Engineer: The target is a GIY-YIG nuclease family protein from Agrobacterium, possibly a single domain of it: MTETAQSTVYFIRRSTDASGPVKIGFTKHLPNRLRALYTATPGGVDLVAEIQGGTRALETHLHERFSHLRLSGEWFHSDDELDRLIAQIKRAGTAAKNLFANAIEDAPSGPDQSAEVSLAAKRAEYMLSHLTSQGASLMASYEEVGSRCGVGGNAIKHLVSGRAKQITVEKFTAINAAYLDLLKHQRDQIIELINEAEDQQSAEVIEVDLLDQISALRDRLRAATQQRKGKGE

The starting design is a minibinder of 77 residues: SSSSSRNAILSRLLRQLNRFVDEIEAAEDDDEDEDSALKSIESGLDAILSSVSSGSVSFYSVAKELFKIIVFLLDIV

Structure prediction before any mutation:
Amino acid sequence: MTETAQSTVYFIRRSTDASGPVKIGFTKHLPNRLRALYTATPGGVDLVAEIQGGTRALETHLHERFSHLRLSGEWFHSDDELDRLIAQIKRAGTAAKNLFANAIEDAPSGPDQSAEVSLAAKRAEYMLSHLTSQGASLMASYEEVGSRCGVGGNAIKHLVSGRAKQITVEKFTAINAAYLDLLKHQRDQIIELINEAEDQQSAEVIEVDLLDQISALRDRLRAATQQRKGKGE
Amino acid sequence: SSSSSRNAILSRLLRQLNRFVDEIEAAEDDDEDEDSALKSIESGLDAILSSVSSGSVSFYSVAKELFKIIVFLLDIV
Repeated sequence: MTETAQSTVYFIRRSTDASGPVKIGFTKHLPNRLRALYTATPGGVDLVAEIQGGTRALETHLHERFSHLRLSGEWFHSDDELDRLIAQIKRAGTAAKNLFANAIEDAPSGPDQSAEVSLAAKRAEYMLSHLTSQGASLMASYEEVGSRCGVGGNAIKHLVSGRAKQITVEKFTAINAAYLDLLKHQRDQIIELINEAEDQQSAEVIEVDLLDQISALRDRLRAATQQRKGKGE
Repeated sequence: SSSSSRNAILSRLLRQLNRFVDEIEAAEDDDEDEDSALKSIESGLDAILSSVSSGSVSFYSVAKELFKIIVFLLDIV
């Protein structure tokens, strides 16, 4: 049985300040997120509460509800209302999402599957393009990607053509795993080429077009960072 | 030739990076995982562009910095 991935809205505090500010965040992979936060925060962090099945919409609702407590970014001052909510969430356990049913039931729910279908389609398209660039026919490429994902080639064709309106967690996970495997394979090829070039001590001029692409990407990231920084204030 | 092959590899690295950034921008997320990814990519690209300013741009320096970014991103995915 394939593990079901579940999004989570989480509440953390610094371990050194158990009654201090609360970070309210969203993640698709809570264990990985907690490891990153623990490493990045001097003195560590503690998971105070979580809402299993929490969505981006729920995180937005909470950020808006407690906007008057915002300290910086996704961090909020400690407050009696927030603390009572956290206690309610802890008492509710796996039913905690139900505390917010009216607040998030009014939000459009249809785009969640659309976003997952779109991401899976784009990742499948990447794998197909890789195979066709190596000389495979499009039909053979559908069959190969399908085989790597544990689905039929027609399922891949249906997905990338935009005809699929939903995707199971099992298929979504399999497509993402195959995509990651391809990226890791490409990484391994690149490190081998770097090692070979280093051994040869060859000089090489980087094409101006590649330098322009690097600069353009840096400018994109700077603009995106400015937008997120303003949003998270 | 080997120089043409190396520039093709750098182009593939940049294509992968653009794809990661496209996915992050499209997600409408303010998730800290994505913020970490954006900061890591930005830092690596800054190191490369700083090398251009100093006149020491080479395949090795660019490839190593892009490779570090890719390794970091694969750990997050």

How does it sit?

Analyst: Every structure and outcome here is computed, and none is measured. The binder's three helices lie mainly against the target's helices between Y179 and R228. Binder residues L10, L13, L14, L17, L45 and L49 cover a hydrophobic stretch formed by the target's I190, L210, I214 and L217. Around it, acidic binder residues meet target arginines, including R218, R220 and R228.

Engineer: What does S53A do, in the binder's second helix?

Analyst: S53 has no consistent contact with the target, and the variant comes out level with the start, which remains the incumbent, the best design so far. Alanine finds no partner either, probably explaining the indifference.

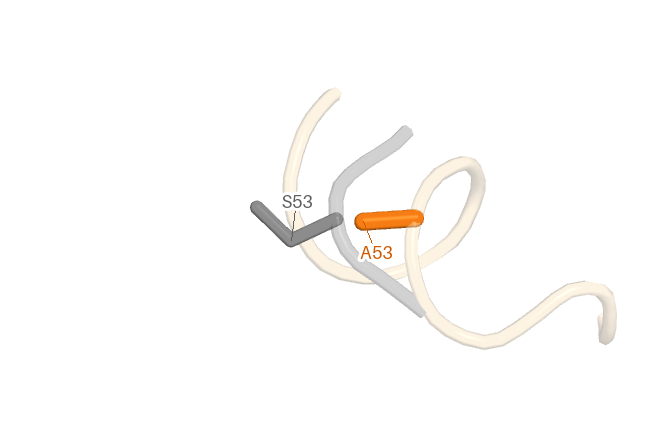
Binder substitution S53A, with the old side chain gray and the new one orange; target residues, blue in other close-ups, are too distant to appear. The close-ups each come from a single predicted structure, whose polar contacts are dashed; only those that persist from model to model count as bonds in the text.

Engineer: And V21Q with Y60D?

Analyst: V21, in the first helix, rests against the target's R220 and L221. Y60, in the third, lies on target A197 and E198 and hydrogen-bonds to their backbone and that of S202. The pair underperforms in silico. The variant cannot be placed reliably, so its contacts are unknown. Lost hydrophobic packing or an aspartate near E198 could be responsible, but the substitutions cannot be separated.

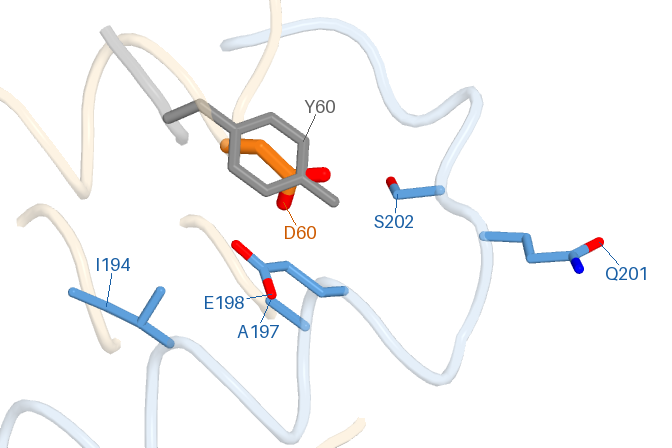
Y60D beside target I194, A197, E198, Q201 and S202.

Engineer: What about L14A?

Analyst: L14 reaches from the first helix to the target's I214. This variant is expected to be a weaker binder. No dependable arrangement emerges, though alanine plausibly leaves a gap in the hydrophobic interface.

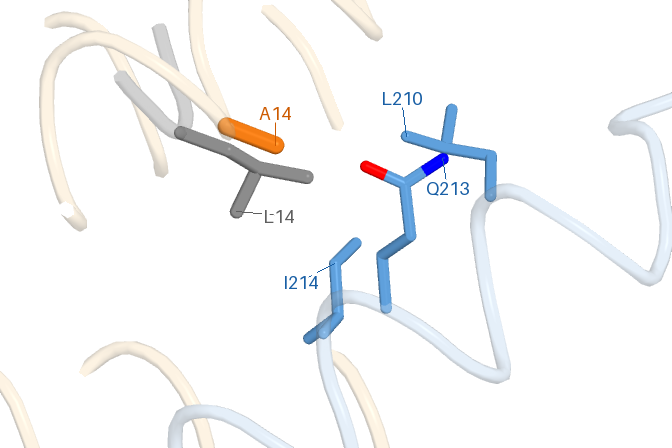
L14A with target L210, Q213 and I214.

Engineer: How does L17F fare, one turn along?

Analyst: L17 sits against the target's L217. The calculation disfavors phenylalanine and leaves the binder's position uncertain. A rigid, bulkier ring may fit poorly in a space that suits leucine.

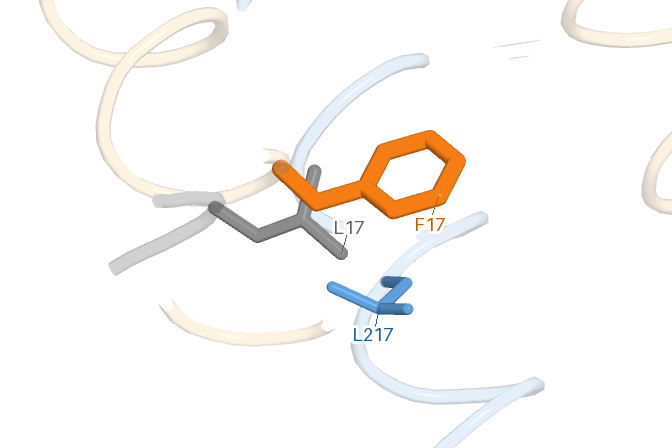
L17F opposite target L217.

Engineer: And N7I?

Analyst: N7, early in the first helix, touches target E207 and L210. Isoleucine underperforms in silico. There is no trustworthy geometry to inspect, but a polar amide may suit the neighboring glutamate better than a branched hydrocarbon does.

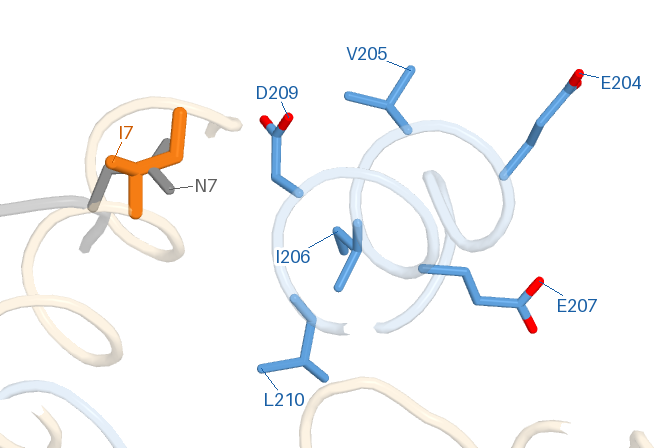
N7I near target E204, I206, E207 and L210.

Engineer: What happens with D46T?

Analyst: D46, in the second helix, forms a salt bridge with the target's R218. The prediction is about unchanged, so the incumbent stays. Threonine hydrogen-bonds to target R222 instead, and that bond, with new contacts elsewhere, may offset the lost bridge.

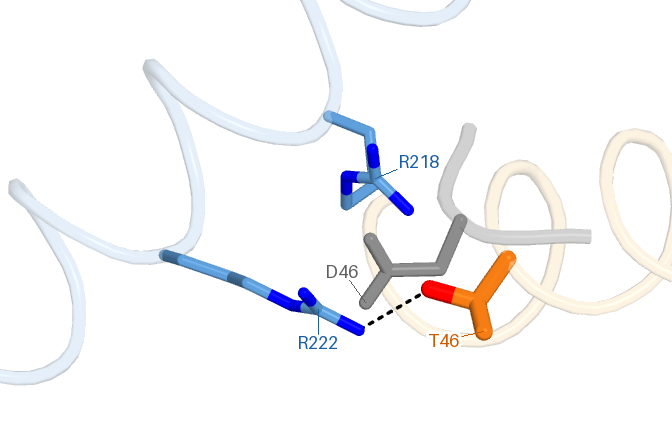
D46T with target R218 and R222.

Engineer: What about A63V?

Analyst: A63, in the third helix, lies against target I194. Valine is disfavored by the calculation. The complex is too uncertain to show its contacts, but the extra methyl groups may crowd a place where the helices approach closely.

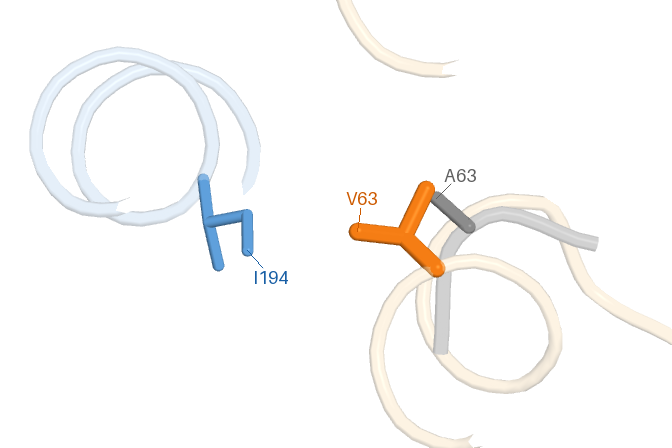
A63V facing target I194.

Engineer: And E25N together with S58M?

Analyst: E25 makes a salt bridge to target R220, while S58, in a binder loop, only grazes target E204 and I206. The variant performs about like the incumbent in silico and is not kept. N25 just brushes target R220 and A224, and M58 scarcely reaches I206. The E25 bridge seems dispensable in this combination, although a new one between binder R6 and target E196 may compensate.

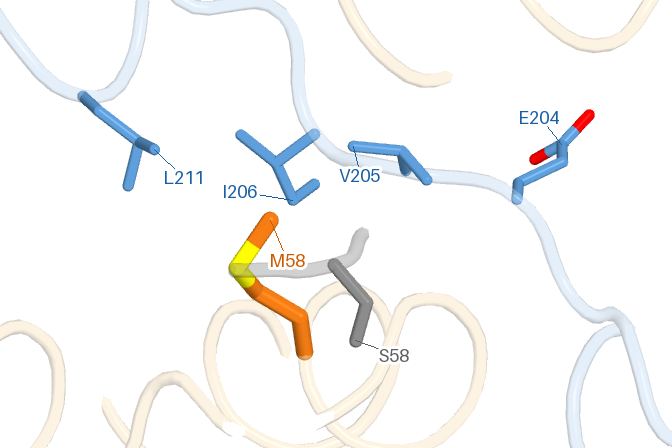
S58M near target E204, V205, I206 and L211.

Engineer: What does F67D do?

Analyst: F67, in the third helix, rests on the target's R187 and I191. The variant is expected to be a stronger binder and becomes the incumbent. Aspartate forms a salt bridge with R187 while still touching I191. Pairing with the arginine's charge is probably worth more here than laying a ring against it.

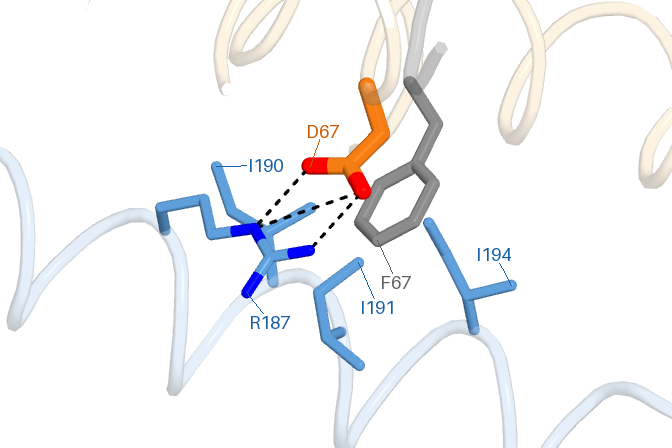
F67D with target R187, I190, I191 and I194.

Engineer: On that background, what about Q16E and V77D?

Analyst: Q16 hydrogen-bonds to target Q186, and the terminal V77 has a glancing contact with target R123. This pair is heavily disfavored by the calculation, and no credible placement results. Glutamate cannot donate a hydrogen bond as glutamine can, and either new charge might be costly near hydrophobic surface, but neither substitution can be singled out.

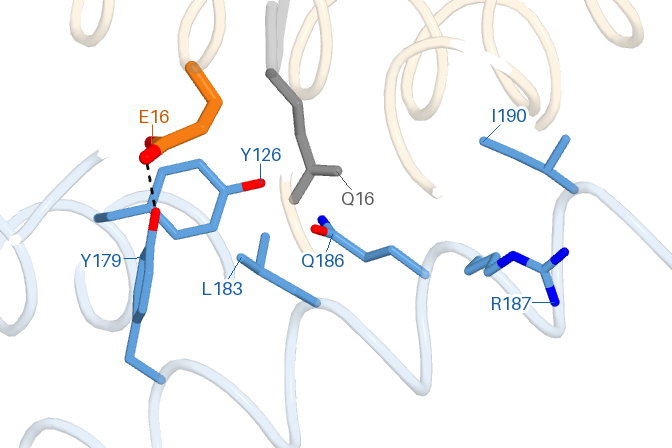
Q16E among target Y126, Y179, L183, Q186, R187 and I190.

Engineer: And D29E with D35Y?

Analyst: D29, in the loop after the first helix, pairs with target R56, and D35, in the second helix, with target R228. The calculation finds little difference, and neither is carried forward. Both salt bridges go: E29 skims R228, and Y35 settles against target T225 and K229. That packing, plus a new bridge from binder D33 to target R33, may balance the losses.

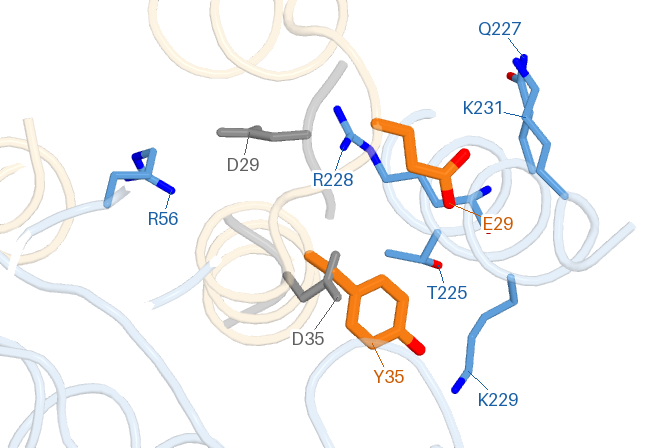
D29E and D35Y with target R56, T225, R228 and K229.

Engineer: How about E34S?

Analyst: In the incumbent, E34 sits early in the second helix and makes only marginal contact with target R228. Serine outperforms it in silico and joins D67 in the new incumbent. S34 hardly reaches R228 either, so its own contacts do not explain the gain. Binder D35 now lies against that arginine, which suggests that a smaller side chain lets this acidic segment settle better.

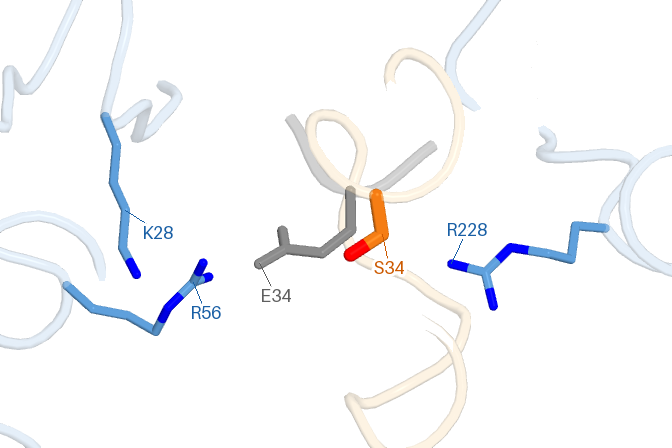
E34S near target K28, R56 and R228.

Engineer: What does V21K do?

Analyst: V21 now nestles against target L217 and L221. With lysine, the design is expected to be a weaker binder. K21 still touches both leucines but brings a positive charge close to target R220, and binder D22 and E25 lose their salt bridges to that arginine. Repulsion probably contributes. A broader preference for a nonpolar residue would also fit the earlier variant containing V21Q.

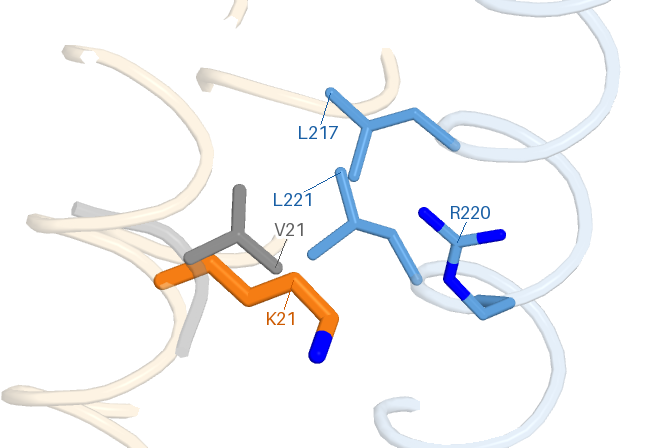
V21K with target L217, R220 and L221.

Engineer: And S5R with R19H?

Analyst: Both are in the first helix. S5 has no regular target partner, while R19 leans on target Y126 and hydrogen-bonds to Y179. The pair is favored by the calculation, and both substitutions enter the incumbent. R5 also lacks a partner, and H19 keeps the same tyrosine contacts. Elsewhere, binder V21 gains contact with target R220, and the backbone of binder I24 hydrogen-bonds to target R228. Histidine may serve the tyrosines with less positive charge near a basic surface, but the credit cannot be assigned to either substitution.

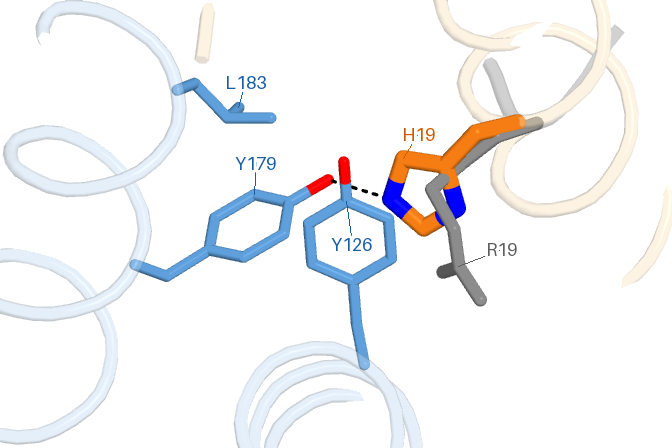
R19H beside target Y126, Y179 and L183.

Engineer: What about S34L?

Analyst: S34 is only just in reach of target R228. Leucine underperforms in silico, so serine stays. L34 does lie against R228, but the I24 backbone bond to that arginine disappears, as do contacts from binder E23 to target L119 and binder L38 to target L221. Since serine also does better than glutamate, bulk here may disturb the surrounding interface.

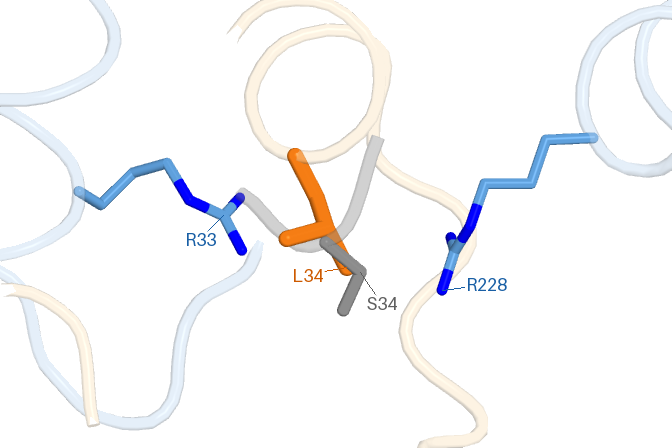
S34L with target R33 and R228.

Engineer: And S53A on the current incumbent?

Analyst: S53 still has no lasting contact with the target. The computed outcome is again essentially a tie, and the incumbent stands. A53 makes no steady contact either, consistent with a position outside the interface.

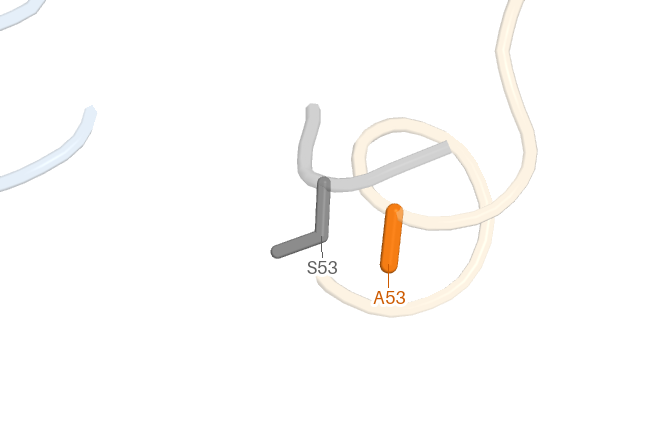
S53A, with no target residue near enough to draw.

Engineer: Which design is best overall?

Analyst: The one carrying S5R, R19H, E34S and F67D: SSSSRRNAILSRLLRQLNHFVDEIEAAEDDDEDSDSALKSIESGLDAILSSVSSGSVSFYSVAKELDKIIVFLLDIV

It is expected to be a far stronger binder than the start, and its interface is predicted with confidence.

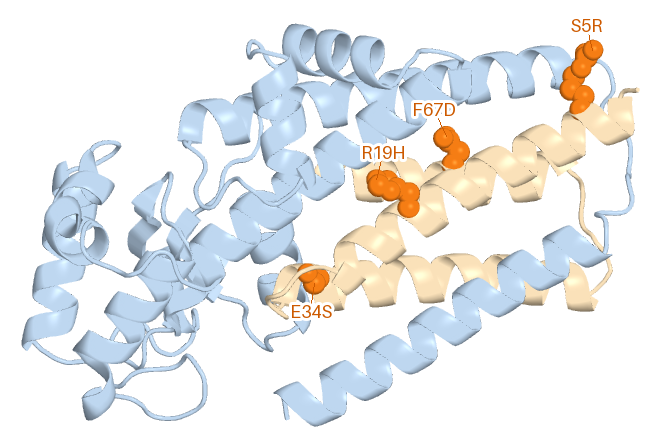
The final complex, with the target pale blue, the binder pale orange and the side chains that differ from the start as orange spheres.

Engineer: So what does this target want from a binder?

Analyst: The predictions favor a closely fitted hydrophobic center. That means leucine at binder positions 14 and 17 against target I214 and L217, supported by L10, L13, L45 and L49, with valine at 21 and a small alanine at 63. Around it, they favor acidic partners for target arginines, most clearly D67 for R187. Binder D22, E23 and D35 also pair with R220, R123 and R228, although some peripheral bridges appear exchangeable.

Polar binder residues complete the modelled interface: N7 at target E207, Q16 at Q186, H19 at Y126 and Y179, and Y60 at E198, though the evidence for positions 16, 19 and 60 comes only from paired substitutions. Position 34 does best with a small serine. The predictions argue against shrinking L14, enlarging L17, A63 or S34, making N7 hydrophobic, or placing a positive charge beside the target's R220.